# Antibody substitutions against a Lysinibacillus phage portal protein

The target is a phage portal protein from Lysinibacillus, possibly a single domain of it: MRTLYKIDENGFMLYGEEIFLLEDELTPDDGIYVGKPLPTNELGHQLPFQKIKWDGTQWIEGETEEEKNEREAQQLLESLKPSPNEIANAELEIKIVTMLTELEVIQ

The starting antibody Fv, numbered sequentially along each chain, is: VH: QVQLVQSGAEVKKPGESVKVSCKASGYTFTDYNIHWVRQAPGQGLEWMGWINPKNGKTQYNEKFKGRVTITADKSTSTAYMELSSLRSEDTAVYYCARNELFTWYWGQGTTVTVSS VL: DIQMTQSPSSLSASVGDRVTITCKASQNIDRFLAWYQQKPGKAPKLLISSAKRLQSGVPSRFSGSGSGTDFTLTISSLQPEDFATYFCQQTFNYPLTFGQGTKVEIK

Computed backbone of the complex, before any changes:
């Protein structure tokens, strides 16, 4: 029994389109398939890829340097945004100060 | 356009080492692996190994028993293949090549002659 | 290691002839086979990848067929520029291995 992974015309693996063939079954003609296992670490876990790509001889990281730089820049921007809890706490503090200020003005 | 330009011909004596360079242009050097292949006079091609320039990972043909070392310099977009303890049967044309899903780009070849 | 056995080792042919070169792998390599053309003093030129995918700029008189262990390169009508050495390469497992080559000579 062997697992074949379907790839697009640029070599990127298409998730969820794996097929399983017996050793004597022919690879289908309805797409481009690769019957090579995804690489794993020594514990059997899949190696972390951003984009799994077949280069013609092996599975490689298909994320380009430009894409990596853009992704890392976006991650940095997200880490600088306040958390939902921080926003909620600030809004609560504003409401408390506003109510105290209104009570003083009404008096 | 993709281009791989190799260093010039070398003449060596048995027991010496040779280091062949392969300068890449026309693409992002770290996005593709570089392979090294040799061809002895009148013989077929023989795969020597590959390097991933992004992380320096390599795999070698065990036939060379640790005599081959492949490296890459990101700053110059250049890959190197060094073959040590040269023998007369290492006389060959050495090629670097970059593979892509359905195609391969080859350098022009570097002739290494090992003679006493 | 996967051995690639080409036949014939050489052949003589005239312009216009149909030429057939075969390559046999020592084990099932699916469609992970490439065909190259090489002229004296030149780097190999890739003609066909994945057993039957014709490379850009390669004349349509070249075709490839087969899967598994038996593969064929066909030149439908030999031209003067086709006198060269042809060889196959398997890209299924490392070490990558090549056939011994087939020299196509003018008759």
């Amino acid at each position: 029994m062997r697992t074949l992974y379907k790839i697009d015309e640029n070599g990127f693996m298409l998730y969820g389109e794996e097929i399983f063939l017996l050793e004597d079954e022919l690879t289908p003609d309805d797409g481009i398939y690769v019957g090579k296992p995804l690489p794993t670490n020594e514990l059997g876990h899949q190696l972390p890829f951003q984009k799994i790509k077949w280069d013609g001889t092996q599975w490689i990281e298909g994320e380009t340097e430009e894409e990596k730089n853009e992704r890392e820049a976006q991650q940095l921007l997200e880490s600088l945004k306040p958390s939902p809890n921080e926003i909620a706490n600030a809004e609560l503090e504003i409401k408390i100060v506003t109510m105290l200020t209104e009570l003083e003005v009404i008096q | 356009q993709v281009q791989l330009v190799q260093s010039g011909a070398e003449v060596k004596k048995p027991g010496e080492s040779v280091k062949v360079s392969c300068k890449a242009s026309g693409y992002t050097f770290t996005d593709y692996n570089i392979h090294w292949v040799r061809q002895a006079p009148g013989q077929g091609l023989e795969w020597m190994g590959w390097i991933n320039p992004k992380n320096g990972k390599t795999q070698y043909n065990e036939k060379f028993k640790g005599r081959v070392t492949i490296t890459a310099d990101k700053s110059t977009s250049t890959a190197y293949m060094e073959l040590s303890s040269l023998r007369s049967e290492d006389t060959a044309v050495y090629y670097c090549a970059r593979n892509e899903l359905f195609t391969w780009y080859w350098g022009q070849g570097t002739t290494v002659t090992v003679s006493s | 290691d996967i051995q690639m056995t080409q036949s014939p080792s050489s052949l003589s042919a005239s312009v216009g002839d149909r030429v057939t070169i075969t390559c046999k792998a020592s084990q099932n390599i699916d469609r992970f086979l490439a065909w190259y053309q090489q002229k004296p003093g030149k780097a190999p030129k890739l003609l066909i990848s994945s057993a039957k995918r014709l490379q850009s700029g390669v004349p349509s008189r070249f075709s490839g067929s087969g899967s598994g262990t038996d593969f064929t390169l066909t030149i439908s009508s030999l031209q003067p520029e086709d006198f060269a050495t042809y060889f196959c390469q398997q890209t299924f497992n490392y070490p990558l291995t090549f056939g011994q080559g087939t020299k196509v000579e003018i008759k």

All structures and effects on binding here are a model's predictions, not measurements.

1. VL Tyr94→Ser replaces a CDR-L3 residue that hydrogen-bonds to target Thr57 and Gln58. Predicted affinity after this substitution is greatly reduced, and the model cannot place the antibody reliably. Serine keeps a hydroxyl, but probably lacks the reach and surface that the ring provides.

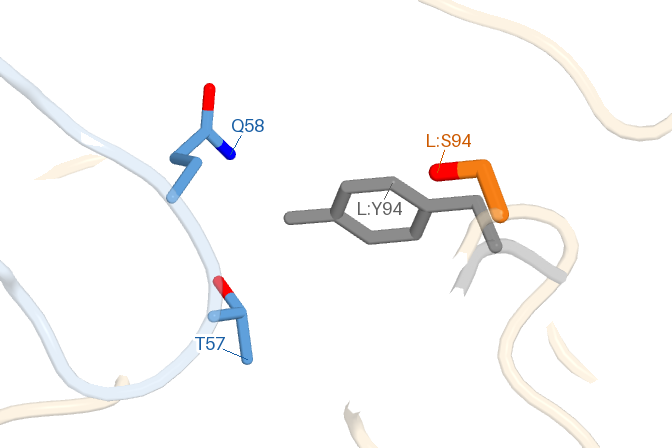
VL Tyr94→Ser beside target Thr57 and Gln58, with the old side chain gray, the new one orange and the target blue. The close-ups each come from a single predicted structure, whose polar contacts are dashed; the discussion ignores those that don't recur across predictions.

2. VH Asn99→Tyr comes with VL Arg31→Gly. Asn99, in CDR-H3, hydrogen-bonds to the side chain and backbone of target Asp55, while Arg31, in CDR-L1, bonds to the backbone of target Thr27. As a result of the pair, predicted affinity decreases, and the binding mode becomes uncertain. Tyrosine may crowd a site suited to a small amide, and glycine has no side chain to offer. Either could be responsible.

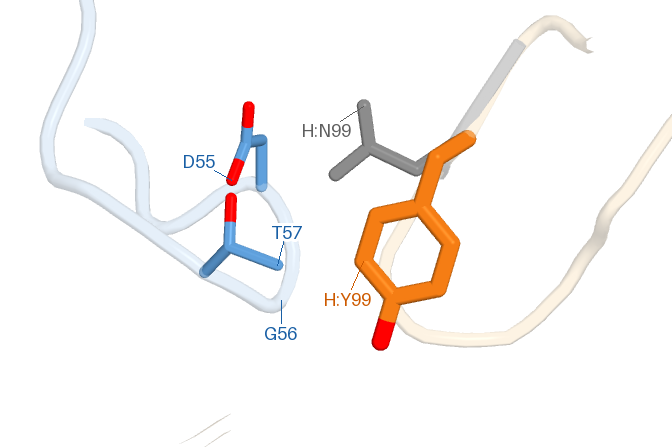
VH Asn99→Tyr near target Asp55, Gly56 and Thr57.

3. VH Asn99→Asp alters the same partner of target Asp55, while VL Asp30→Glu lengthens a CDR-L1 residue that only grazes target Thr27. Against the parent sequence, modelled binding is weaker, with no dependable pose. Aspartate at VH 99 would put a negative charge beside Asp55 and remove a hydrogen-bond donor, a plausible cause that this pairing cannot establish.

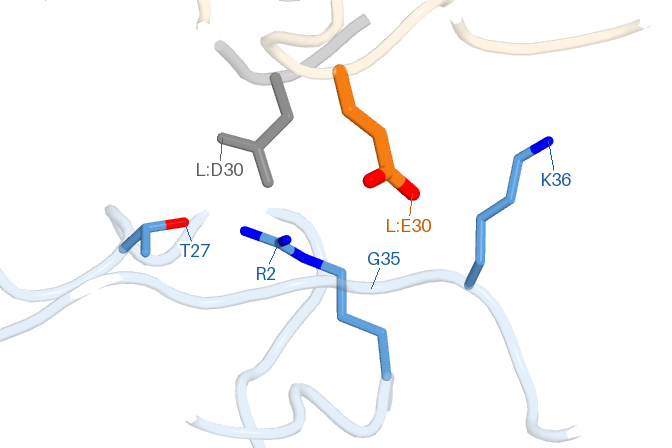
VL Asp30→Glu with target Arg2, Thr27, Gly35 and Lys36.

4. VL Asn93→Ser and VL Tyr94→Arg change neighbors that hydrogen-bond to the target, the first to Lys36 and the second to Thr57 and Gln58. Expected affinity after both is sharply reduced, and no convincing complex emerges. Serine may fall short of Lys36, and flexible, charged arginine may be a poor stand-in for a ring.

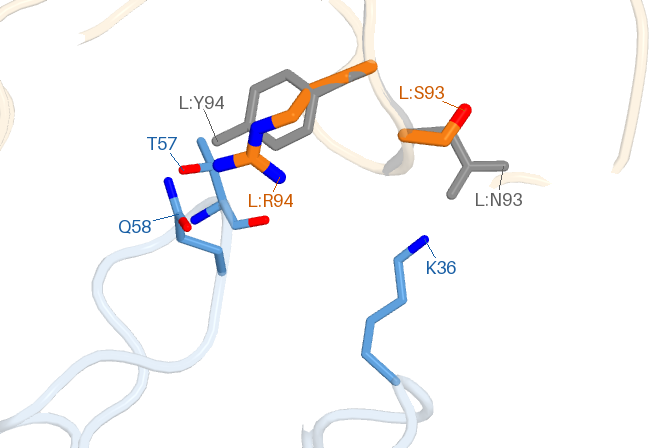
VL Asn93→Ser and Tyr94→Arg, overlaid on the parent's pose, with target Lys36, Thr57 and Gln58.

5. VH Phe102→Lys replaces a CDR-H3 ring resting against target Ile32. As a result, predicted affinity increases, and this candidate becomes the parent sequence. Lys102 lies against target Glu9 and hydrogen-bonds to Asn10, although neighboring VH Leu101 loses its packing on target Ile7 and Gly11. A long, positive side chain seems to suit this acidic, polar loop.

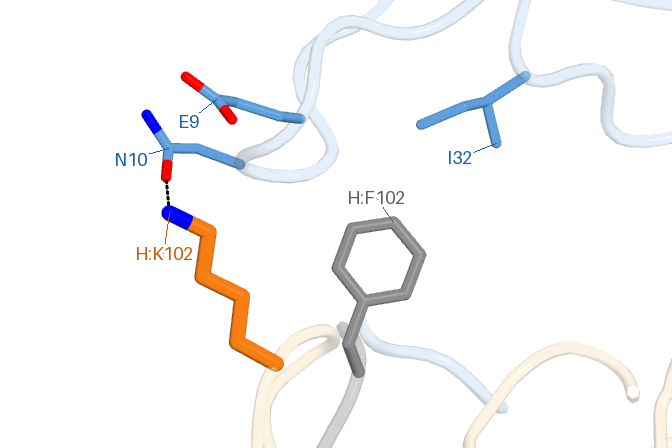
VH Phe102→Lys among target Glu9, Asn10 and Ile32.

6. VL Tyr94→Asn puts a small amide in place of the ring that bonds to target Thr57 and Gln58. Compared with the parent sequence, predicted binding is weaker. Asn94 makes no lasting contact, and VH Leu101 and Lys102 both lose their hold on target Asn10. Tyrosine may therefore help seat the whole antibody.

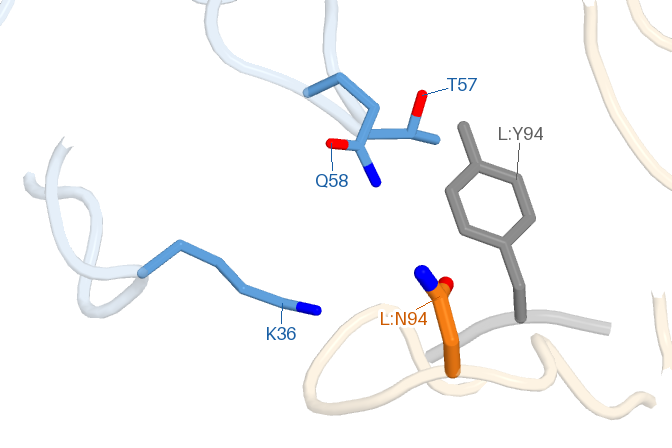
VL Tyr94→Asn with target Lys36, Thr57 and Gln58.

7. VH Asp31→Ala and VH Tyr32→Trp both lie in CDR-H1. Asp31 packs against target Thr64 and hydrogen-bonds to the backbone of Glu65, despite their like charges, while Tyr32 brushes target Lys53. Modelled affinity after the pair is much reduced, and the pose is unreliable. Losing the hydrogen bond may outweigh any relief from repulsion, or tryptophan may be too bulky.

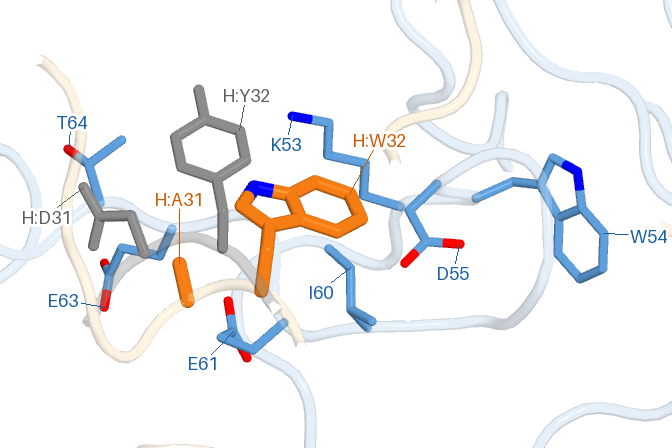
VH Asp31→Ala and Tyr32→Trp, overlaid on the parent's pose, near target Lys53, Asp55, Glu63 and Thr64.

8. VH Asp31→Gly removes the side chain beside target Thr64 and Glu65, and VL Tyr94→Ile replaces the partner of target Thr57 and Gln58. As a result, expected affinity decreases steeply, with no well-defined complex. Neither new side chain can hydrogen-bond, so two separate footholds may be loosened at once.

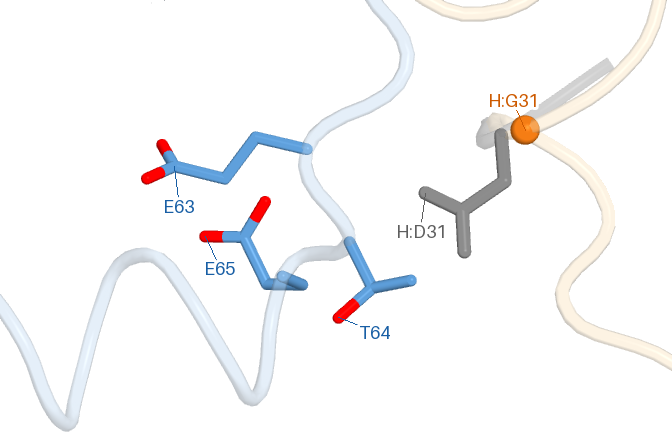
VH Asp31→Gly beside target Glu63, Thr64 and Glu65.

9. VH Asp31→Gly now accompanies VH Tyr32→Arg, changing the residues that meet target Thr64 and Glu65 and lightly touch Lys53. Against the parent sequence, predicted binding is far weaker, and the antibody's placement is uncertain. Arginine might be repelled by Lys53. Loss of Asp31 is common to candidates 7 through 9, which suggests it matters, but none of them changes it alone.

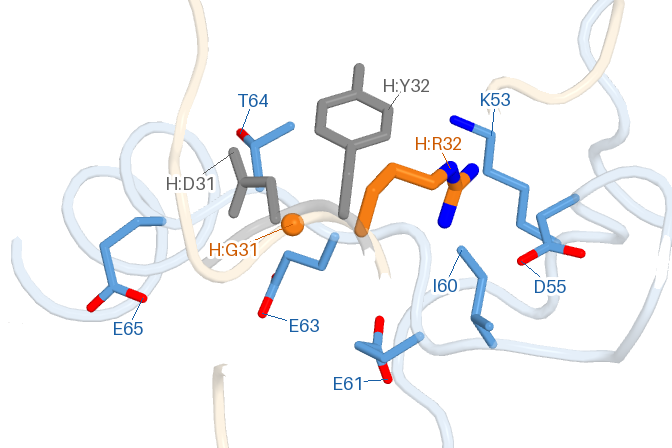
VH Asp31→Gly and Tyr32→Arg, overlaid on the parent's pose, near target Lys53, Asp55, Thr64 and Glu65.

10. VL Tyr94→Pro puts a compact, rigid residue where tyrosine bonds to target Thr57 and Gln58. Computed affinity after this substitution is reduced. Pro94 has no stable contact with the target, and VH Leu101 slips off target Asn10. Like the other replacements here, proline presumably cannot combine aromatic surface with a far-reaching hydroxyl.

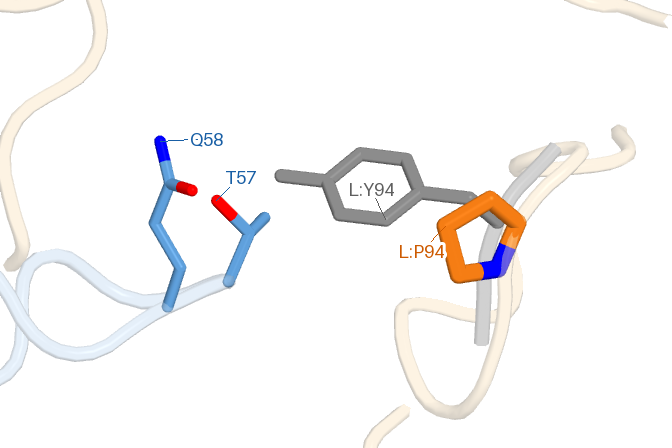
VL Tyr94→Pro beside target Thr57 and Gln58.

11. VH Lys54→Arg is paired with VL Asp30→Glu. In the current parent, Lys54 of CDR-H2 only skims target Glu61 and Glu63, and Asp30 skims target Arg2 and Thr27. As a result of the pair, predicted affinity increases, and both substitutions enter the parent sequence. Arg54 hydrogen-bonds to the backbone of target Glu63 and forms a salt bridge with Glu65, while Glu30 just reaches target Arg2 and Gly35. VH Thr30 gains a bond to target Glu65 and VL Thr91 one to the Gly56 backbone, though VL Arg31 leaves target Thr27. Arginine's broad, positive tip plausibly suits this acidic stretch, but its contribution is not isolated.

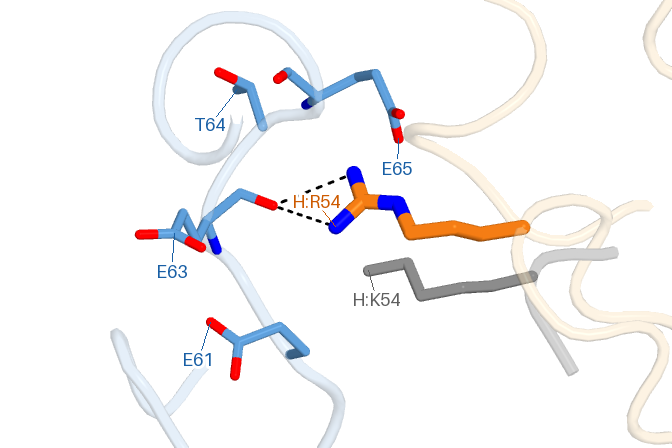
VH Lys54→Arg with target Glu61, Glu63, Thr64 and Glu65.

12. VL Phe92→Leu and VL Leu96→Tyr both change CDR-L3. Phe92 packs against target Lys36 and bonds to it through its own backbone, while Leu96 rests on target Thr57. Compared with the parent sequence, modelled binding is much weaker. Leu92 keeps the backbone bond but loses the packing, and Tyr96 touches Thr57 and bonds to its backbone. VH Trp50 and Asn99 gain bonds to target Gln58 and Thr57, respectively. However, VL Thr91 and Asn93 lose theirs to target Gly56 and Lys36, and VH Lys102 leaves target Glu9. The reshaped loop may shift the interface, so new hydrogen bonds need not mean a better fit.

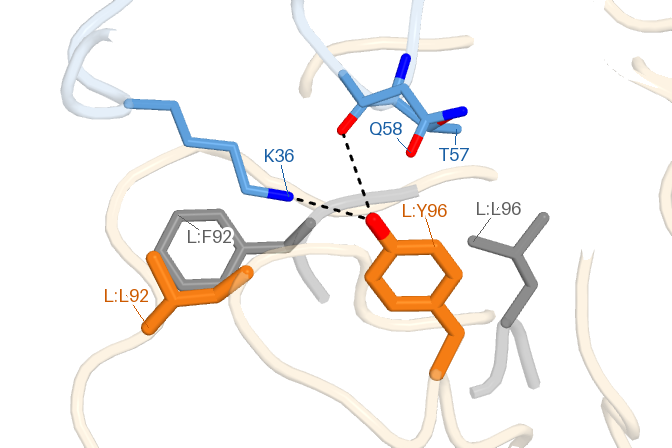
VL Phe92→Leu and Leu96→Tyr with target Lys36, Thr57 and Gln58.

13. VL Thr91→Ala trims a residue that hydrogen-bonds to the backbone of target Gly56 and packs against Thr57. Predicted affinity after this substitution is reduced. Ala91 makes only glancing contact with both, suggesting that threonine's hydroxyl and modest bulk help it fit this turn.

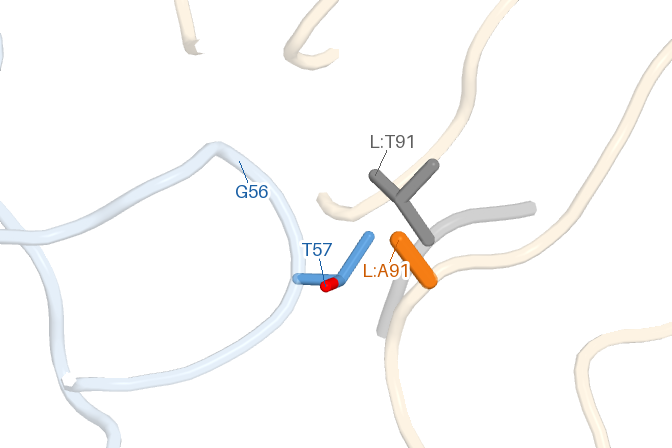
VL Thr91→Ala beside target Gly56 and Thr57.

14. VH Arg54→Lys and VH Lys102→Phe restore two starting residues. Arg54 engages target Glu63 and Glu65, and Lys102 meets target Glu9 and Asn10. As a result of the reversions, expected affinity decreases. Lys54 keeps the Glu63 backbone bond, but the salt bridge and VH Thr30's bond to Glu65 disappear. Phe102 packs against target Glu9 and Ile32 without bonding to Asn10. VL Glu30 gains a salt bridge to target Arg2 and a bond to the Gly35 backbone, apparently too little to compensate.

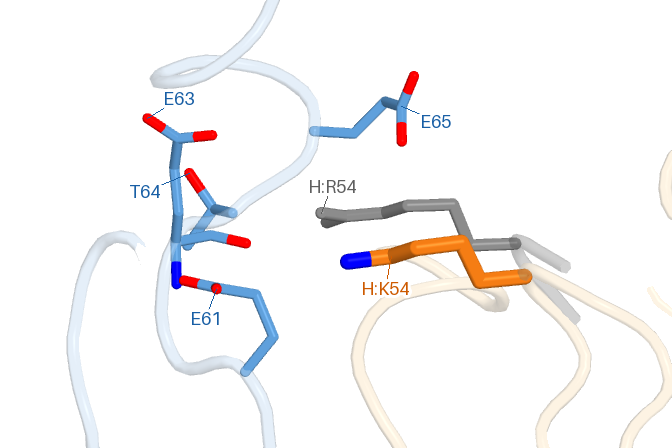
VH Arg54→Lys with target Glu61, Glu63, Thr64 and Glu65.

15. VL Arg53→Glu reverses the charge of a CDR-L2 residue lying against target Ile32, and VL Leu96→Ile reshapes the side chain on target Thr57. Against the parent sequence, predicted binding is stronger, and both substitutions are kept. Glu53 has no persistent contact, and Ile96 scarcely meets Thr57, so their own contacts do not explain the gain. VL Arg31 now packs against target Ile32, and VL Glu30 packs against Val34 and bonds to the Gly35 backbone, while VH Leu101 leaves target Asn10. CDR-L1 may settle more closely, though neither substitution can be credited alone.

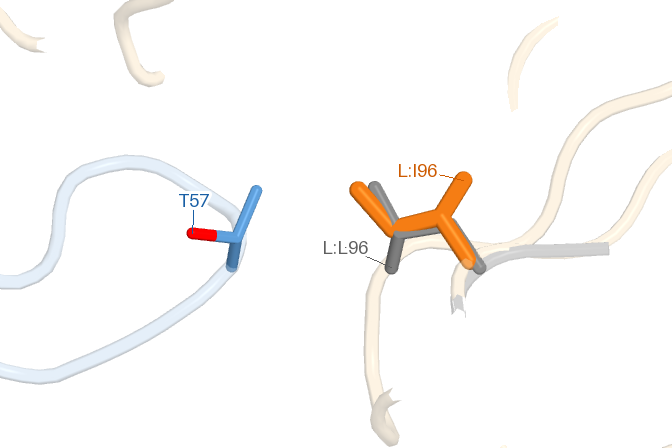
VL Leu96→Ile beside target Thr57.

Candidate 15 is the best design overall, with a confidently modelled interface and far stronger predicted binding than the start. It carries VH Lys54→Arg and Phe102→Lys, plus VL Asp30→Glu, Arg53→Glu and Leu96→Ile.

Its sequence is: VH: QVQLVQSGAEVKKPGESVKVSCKASGYTFTDYNIHWVRQAPGQGLEWMGWINPRNGKTQYNEKFKGRVTITADKSTSTAYMELSSLRSEDTAVYYCARNELKTWYWGQGTTVTVSS VL: DIQMTQSPSSLSASVGDRVTITCKASQNIERFLAWYQQKPGKAPKLLISSAKELQSGVPSRFSGSGSGTDFTLTISSLQPEDFATYFCQQTFNYPITFGQGTKVEIK

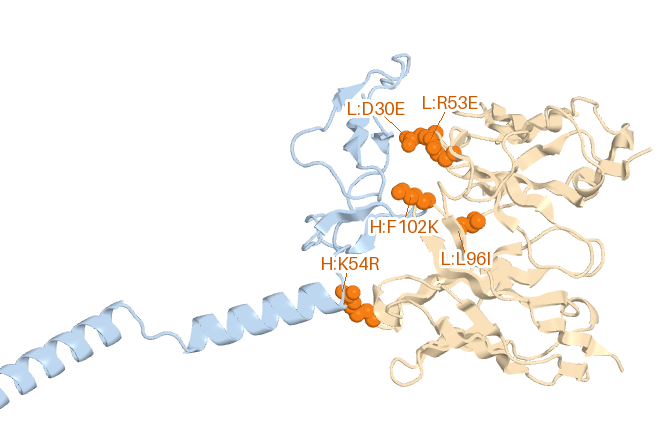
The final complex, with the target pale blue, the antibody pale orange and side chains that differ from the start shown as orange spheres.

The predictions favor a close polar fit around the target's Asp55–Gln58 turn. Tyrosine at VL 94 and threonine at VL 91 have direct support from single substitutions. VH Asn99's amide and the VH Leu101 backbone hold target Asp55, while VH Trp50 covers Gln58. Alongside, aromatic VL Phe32 and Phe92 meet target Trp54, Phe92 and Asn93 hold Lys36, and VL Glu30 and Arg31 lie along the Ile32–Gly35 stretch.

At the acidic patches, the predictions favor long, positive side chains: lysine at VH 102 for target Glu9 and Asn10, and probably arginine at VH 54 for Glu63 and Glu65. They disfavor replacing VL Tyr94 or trimming VL Thr91. More tentatively, since the evidence comes from paired substitutions, they argue against removing VH Asp31, putting bulk or negative charge at VH 99, or combining leucine at VL 92 with tyrosine at VL 96.